Scientist: The target is a cell wall hydrolase SleB domain-containing protein, with this sequence: MTTTEATLLSLAIAASCMVADKMYSKEFEYITNLKLKEEKLKEEFAINDEDKIKSYIALCKRRKNCRAVAEAIYYEARSESRIGMQGVAFTILNRAMNPTRWPNTPYSVVYYKCQFSYTCDGSRKQGFKEKDKWDLANIVAYRAINRLSSDPTNGADHYYAPHRVSKPYWAKKMRKTAKLGNHVFYKS

The starting minibinder is: DDDDDDDKLDWFFFYLRQKNPKASPPLQLLQLLLQERNSSPSTRALVMAIFSALAKSMSKSEARRLLKMIVNFLPFSDEEIREMKRAIAQR

This is the structural model for those sequences.
């Protein structure tokens, strides 16, 4: 373990202790533990993976940002594996986290300047005919925005599919960060 | 409506958890409490305690944005709001 690694570990432990120390006040700890236990019991009672997955789909469809991410996954990646769909989801979220270049919400990123062509070319009129892939898109989007999955793209904000299109001009100027299924991801 | 408010809450808490990964558990609890919309004095007290602890570990700008979100979800009194503002200032 290097001196730098030891220093960073020590700083992380100290930061965790400082936050935990303030949250250990007797009153705060008691109330927090009661609420956490209550929420854990609700989760255990509500029960199986099927009910949880149905809940994710329903919540995502009702929440504008989640629904927009699911929509983009459906039109951009419905033929891709789950990890490929996750890559598209995190590309959108990474753009939304960079407000100097993109709008500051997932919904506004998806509809920004026709960058997702399906928003501008009439494709949306087709709806969501492949119900199983629409459900999966909602699950993937919900898990991404609620931090139930992690970013497989290493911070990418661009991608393309080499089997469908020639390498875009911007890819020559960006760092390749991942290949997930048929999509290659880049960070600007 | 409640779906629009929850939508904004989900995205803002994604942002906060990305910026403050070590504060993720108390942020997760706070998100659940706000979405529950229970305005009882005990819930408001717990939200205030969580907020005061979080305000020490995040930027003042983030803490002010979080407070604005919190008061949109639960009916805090002016004195309760002043107490949370004081927690931001005492860093």
């Amino acid at each position: 373990m290097t001196t730098t690694e030891a220093t960073l570990l020590s700083l992380a432990i100290a930061a965790s202790c400082m936050v935990a120390d303030k949250m250990y006040s007797k009153e705060f700890e008691y109330i927090t533990n009661l609420k956490l236990k209550e929420e854990k019991l609700k989760e255990e009672f509500a029960i199986n993976d099927e009910d949880k997955i149905k809940s994710y789909i329903a919540l995502c469809k009702r929440r504008k940002n989640c629904r927009a991410v699911a929509e983009a996954i459906y039109y951009e990646a419905r033929s891709e594996s789950r990890i490929g769909m996750q890559g598209v989801a995190f590309t959108i979220l990474n753009r939304a986290m960079n407000p100097t270049r993109w709008p500051n919400t997932p919904y506004s990123v998806v509809y920004y300047k026709c960058q997702f062509s399906y928003t501008c070319d009439g494709s949306r009129k087709q709806g969501f005919k492949e119900k199983d892939k629409w459900d999966l898109a909602n699950i993937v989007a919900y898990r991404a925005i609620n931090r139930l999955s992690s970013d497989p793209t290493n911070g990418a904000d661009h991608y393309y599919a080499p089997h469908r299109v020639s390498k875009p001009y911007w890819a020559k100027k960006m760092r390749k960060t991942a290949k997930l299924g048929n999509h290659v991801f880049y960070k600007s | 409506d409640d779906d629009d408010d929850d939508d904004k809450l989900d995205w803002f808490f994604f942002y906060l958890r990305q910026k403050n990964p070590k504060a993720s558990p108390p942020l997760q609890l706070l998100q659940l409490l706000l979405q529950e919309r229970n305005s009882s004095p005990s819930t408001r007290a717990l939200v205030m305690a969580i907020f005061s602890a979080l305000a020490k570990s995040m930027s003042k700008s983030e803490a002010r944005r979080l407070l604005k979100m919190i008061v949109n979800f639960l009916p805090f009194s002016d004195e309760e709001i002043r107490e949370m503002k004081r927690a931001i200032a005492q860093r």

Colleague: All the structures and binding effects we discuss are predicted by computation, not measured in a laboratory.

Scientist: What does T43N+L46D in the binder do to its affinity?

Colleague: It lowers predicted affinity, so the starting sequence remains our working design. Both positions lie in helix 3, with no consistent target contact before or after. The binder shifts, but the contacts don't explain the decline.

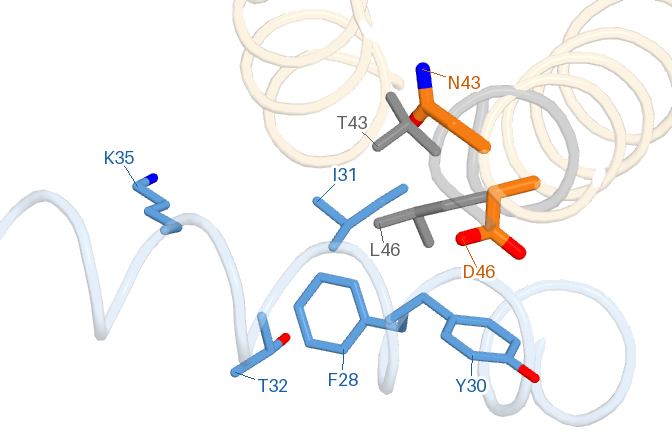
T43N+L46D near the target's F28, I31 and K35, with old side chains in gray, new ones in orange and target residues in blue. Here and below, any dashes link polar atoms that lie close in one sampled model; some don't hold up in repeat predictions, and the text doesn't count them.

Scientist: With D10S+L54K, does the binder hold on any differently?

Colleague: Yes, its predicted hold is far weaker, with no reliable placement on the target. In helix 1, D10 rests against the target's R63 and forms a salt bridge that neutral serine cannot make. That may matter, though L54K also adds a charge to helix 3, at a position without stable target contact.

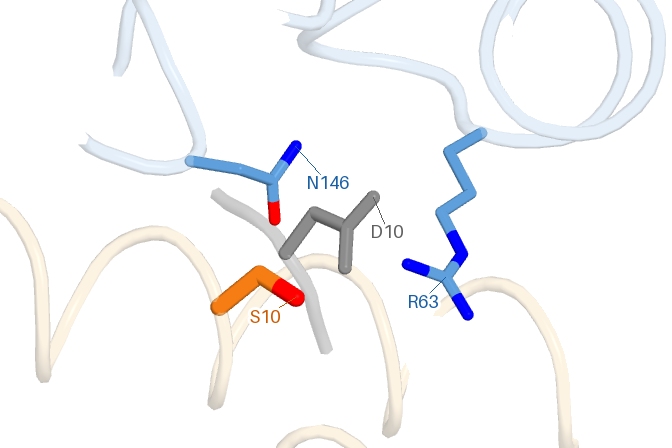
D10S with the target's R63 and N146.

Scientist: Does F14W+L46D damage binding?

Colleague: It does; predicted binding suffers badly, and no convincing complex emerges. The binder's F14, in helix 1, nestles against the target's L93, M97, I145 and R147. Tryptophan may be too bulky for that largely hydrophobic patch, but L46D was also in the earlier weakened design and could share the blame.

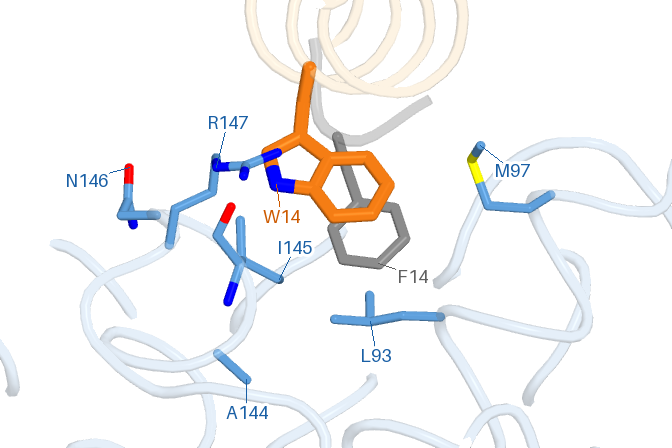
F14W among the target's L93, M97, I145 and R147.

Scientist: Can you tell me whether L33P+E36D improves affinity?

Colleague: No, computed affinity drops sharply, leaving the binding arrangement uncertain. Neither helix 2 position had a lasting target contact. Proline interrupts helical hydrogen bonding and aspartate favors helices less than glutamate, so the binder's fold may suffer.

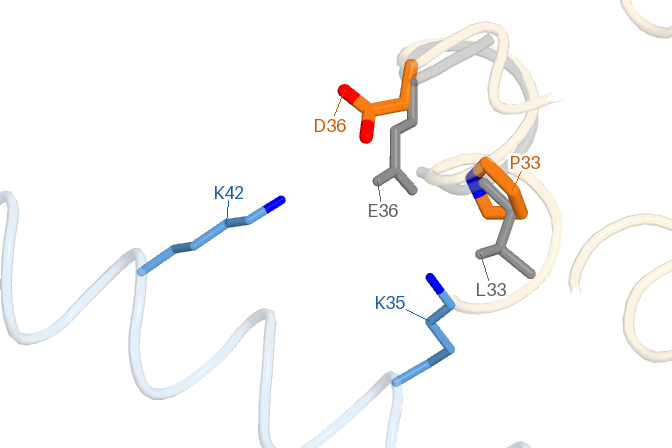
L33P+E36D laid onto the earlier design's pose, with the target's K35 and K42.

Scientist: Does W11L+N38W improve binding, or is it a liability?

Colleague: It's a major predicted liability, with no dependable pose. The binder's W11, in helix 1, lies against the target's A96, M97, T105 and P106 and hydrogen-bonds to the backbone of N104. Leucine offers less surface and no side-chain hydrogen bond. That is a plausible cause, although N38W, at a loop position that made no regular contact, may contribute.

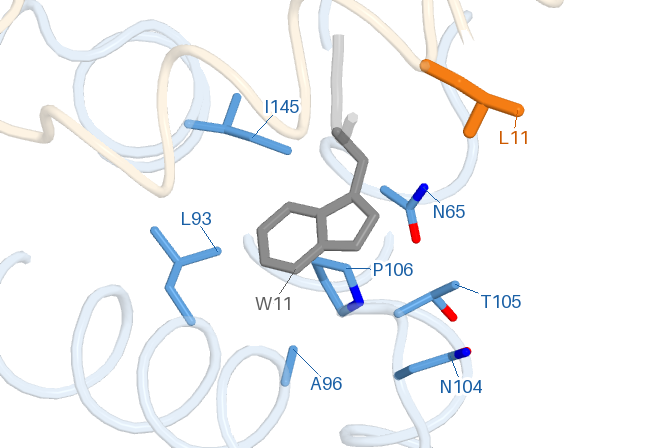
W11L laid onto the earlier design's pose, with the target's A96, N104, T105 and P106.

Scientist: Is the effect of E36F+L46I positive, negative or null?

Colleague: Strongly negative in the prediction, which cannot place the binder with confidence. Helix 2 trades a charge for an aromatic ring and helix 3 gains a beta-branched residue. Neither original side chain consistently touched the target, so the contacts offer no explanation.

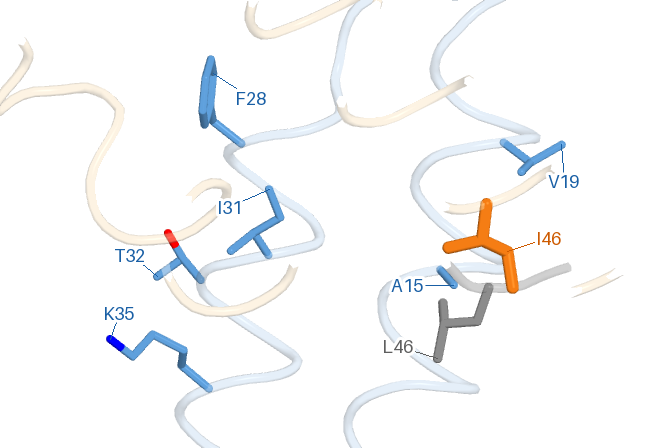
L46I with the target's F28, I31, T32 and K35.

Scientist: What does Q35L+K56R do to affinity?

Colleague: It greatly lowers predicted affinity, and the pose becomes unreliable. Q35 in helix 2 only grazes the target's R63, as K56 in helix 3 does the target's K22. Such faint contacts hardly account for the loss.

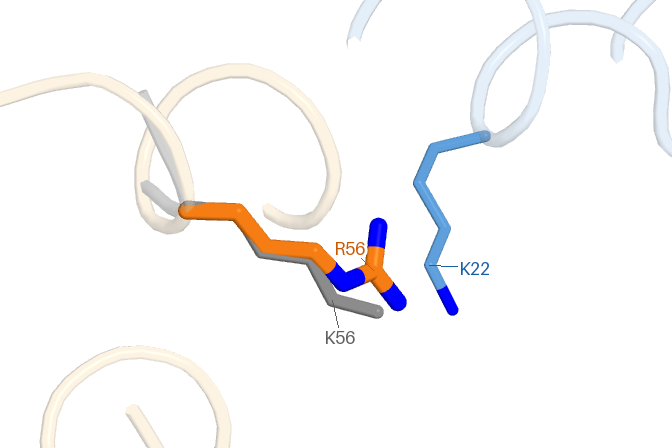
K56R laid onto the earlier design's pose, with the target's K22.

Scientist: If we swap in N38D+T43D, does the hold change?

Colleague: Not really; predicted binding is about the same, and we keep the starting design. The binder's loop position 38 still has no regular partner. In helix 3, D43 gains a salt bridge to the target's K35, which threonine lacked, and the pose shifts. An extra charge pair need not bring a net gain.

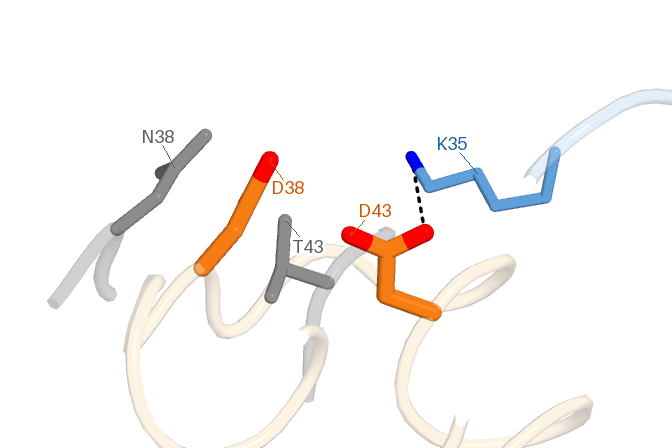
N38D+T43D with the target's K35.

Scientist: Does D7E damage binding?

Colleague: It does, severely, according to the prediction, and no trustworthy pose remains. In helix 1, D7 fits against the target's R63, K64 and N65, hydrogen-bonding to the K64 and N65 backbone and the N65 side chain. Glutamate keeps the charge but is a carbon longer, so it probably overshoots these closely placed partners.

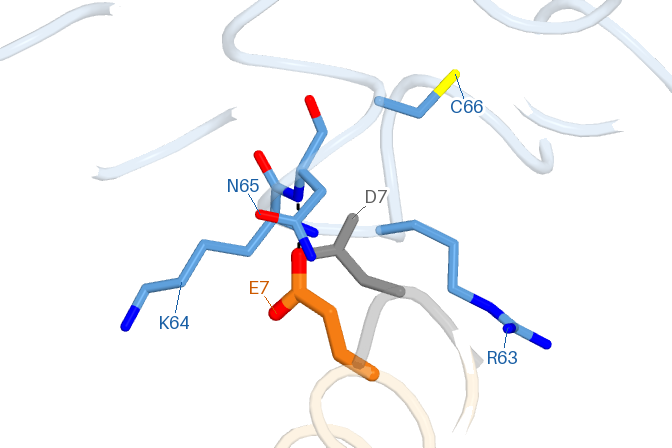
D7E beside the target's R63, K64, N65 and C66.

Scientist: Does D10R+A49P improve affinity?

Colleague: No, modelled affinity falls steeply, without a credible complex. Arginine replaces the binder's salt-bridge partner for the target's R63 with a like charge. A49 had no stable target contact, but proline could disrupt helix 3. Either might be responsible.

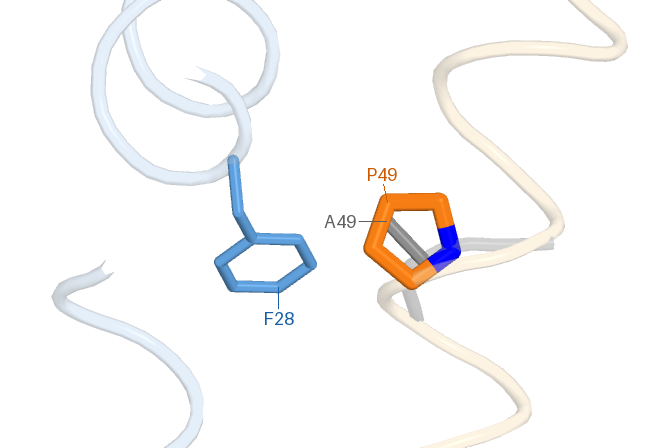
A49P laid onto the earlier design's pose, with the target's F28.

Scientist: Is Q31M+I50F an improvement or a liability?

Colleague: A serious liability, as predicted, with the binder's placement left unclear. Q31 in helix 2 brushes the target's N146, and I50 in helix 3 brushes the target's F28. Lost polarity or added bulk could matter, but these marginal contacts don't settle it.

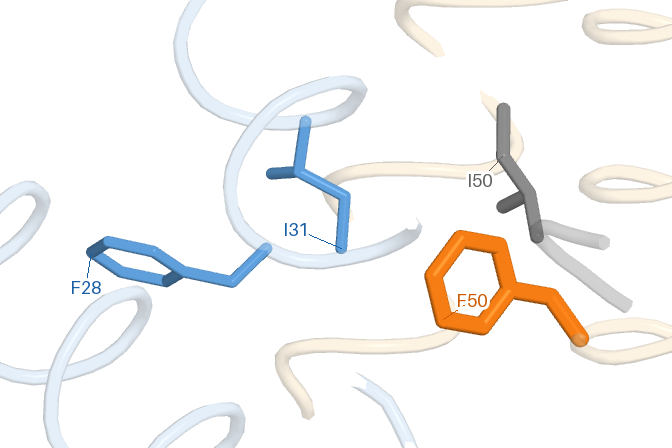
I50F with the target's F28 and I31.

Scientist: Is the effect of D10E+L29I positive, negative or null?

Colleague: Positive in the prediction, and this becomes the working design. The binder's E10 keeps the salt bridge to the target's R63, and now also lies against I145 and N146, hydrogen-bonding to the latter. Its extra length seems to let it span both sites. Meanwhile the pose shifts, and position 29 in helix 2 exchanges the target's T32 and L36 for E38, so neither substitution earns sole credit.

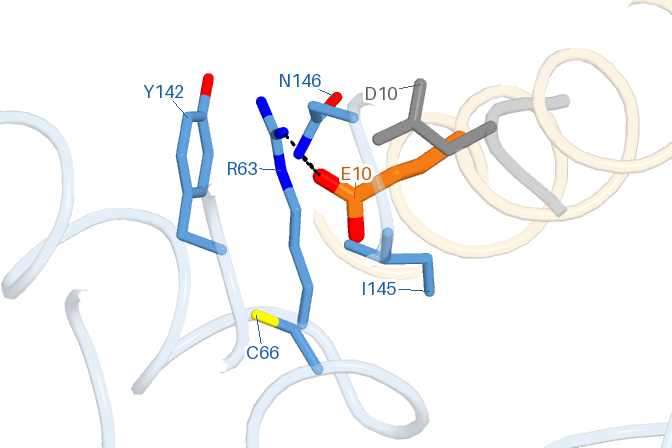
D10E with the target's R63, I145 and N146.

Scientist: What does E10F+L33K do to that design's affinity?

Colleague: It cuts predicted affinity drastically, leaving no dependable pose. Phenylalanine can neither pair with the charge of the target's R63 nor hydrogen-bond to N146 as the binder's E10 does. L33 had no consistent target contact, though a lysine there might disturb the packing of helix 2.

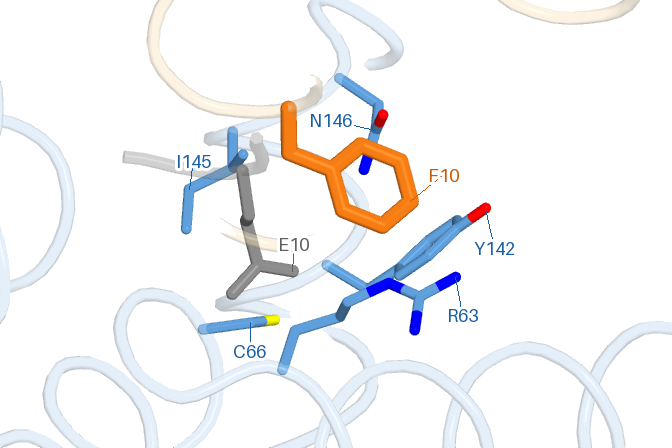
E10F with the target's R63, I145 and N146.

Scientist: With D3G+E83L, does the binder hold on differently?

Colleague: Yes, it is predicted to lose much of its hold. D3, early in helix 1, packs and forms a salt bridge with the target's R62, whereas glycine merely skims R63. Position 83 in helix 5 has no regular target contact either way. As the pose shifts, the binder's F14 leaves the target's R147, and its R17 loses a hydrogen bond to the N146 backbone. The missing salt bridge is a likely factor, but isn't isolated.

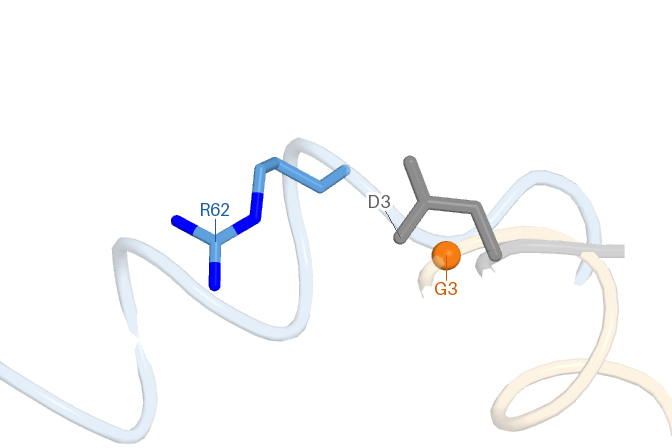
D3G with the target's R62.

Scientist: Does D7S damage binding?

Colleague: It doesn't; predicted binding improves, and D7S joins the working design. Serine packs less extensively than aspartate, against just the target's R63, yet keeps the hydrogen bonds to K64 and N65. Considering D7E too, this site seems to want a short hydrogen-bonding side chain, with charge dispensable.

The pose also adjusts. The binder's R17 switches its hydrogen bond from the target's N146 backbone to that of I145, and the binder's Q28 takes up the N146 backbone. The binder's F14 again loses the target's R147, so that contact appears nonessential.

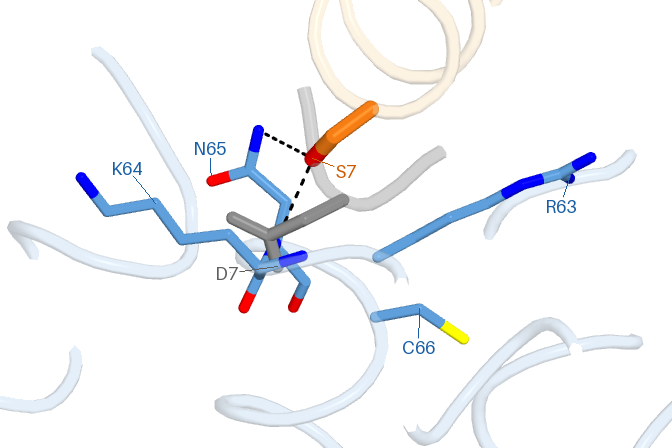
D7S beside the target's R63, K64, N65 and C66.

Scientist: Does R17T+L32Y improve affinity?

Colleague: Yes, computed affinity improves, and both substitutions carry forward. R17 in helix 1 put a positive charge beside the target's R147. Threonine gives up the hydrogen bond to the target's I145 backbone but still touches R147, presumably without the repulsion. In helix 2, L32 lay against the target's E39, while Y32 has no lasting partner. The pose shifts, and the binder's Q31 gains a hydrogen bond to the target's R147. Charge relief is plausible, but the two effects can't be separated.

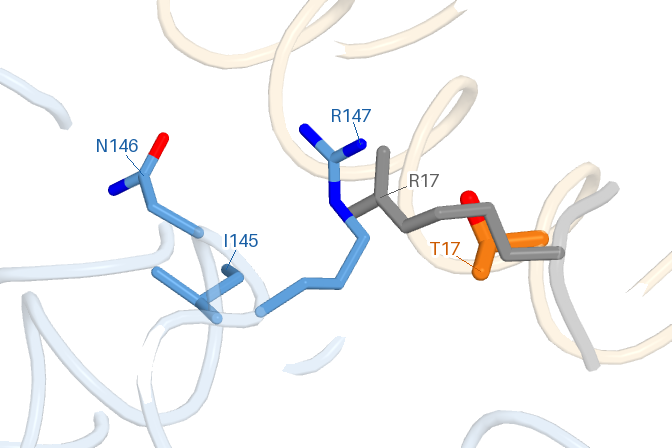
R17T with the target's I145, N146 and R147.

Scientist: Which design is best overall?

Colleague: This last one, carrying D7S+D10E+R17T+L29I+L32Y. It has a confidently modelled interface and is predicted to bind far better than the start: DDDDDDSKLEWFFFYLTQKNPKASPPLQILQYLLQERNSSPSTRALVMAIFSALAKSMSKSEARRLLKMIVNFLPFSDEEIREMKRAIAQR

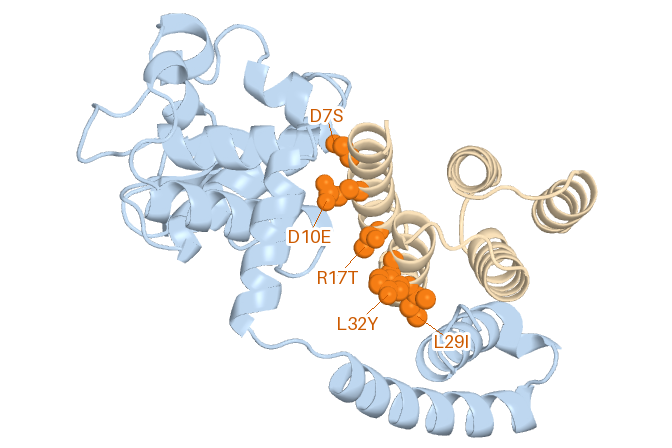
The whole final complex, with the target pale blue, the binder pale orange and side chains that differ from the start as orange spheres.

Scientist: So what does this target want from a binder?

Colleague: The predictions favor an interface carried by helix 1. Acidic D3 and D6 pair with the target's R62 and R63, a short polar S7 hydrogen-bonds to its K64 and N65, and the longer acidic E10 links its R63 and N146.

Next come the binder's aromatics: W11 against the target's L93, A96, M97, T105 and P106, and F14 against its F90, L93, M97, I145 and, once more, R147. The binder's Y15 and Q18 also cover the target's M97. Around the target's N146 and R147, neutral polar side chains appear welcome: T17, along with Q28 and Q31 from helix 2.

The clearest thing to avoid is glutamate at binder position 7. Less certainly, because those substitutions came in pairs, the predictions disfavor removing the acid at 3 or 10, resizing the aromatics at 11 and 14, keeping a positive charge at 17, or putting proline into helices 2 and 3.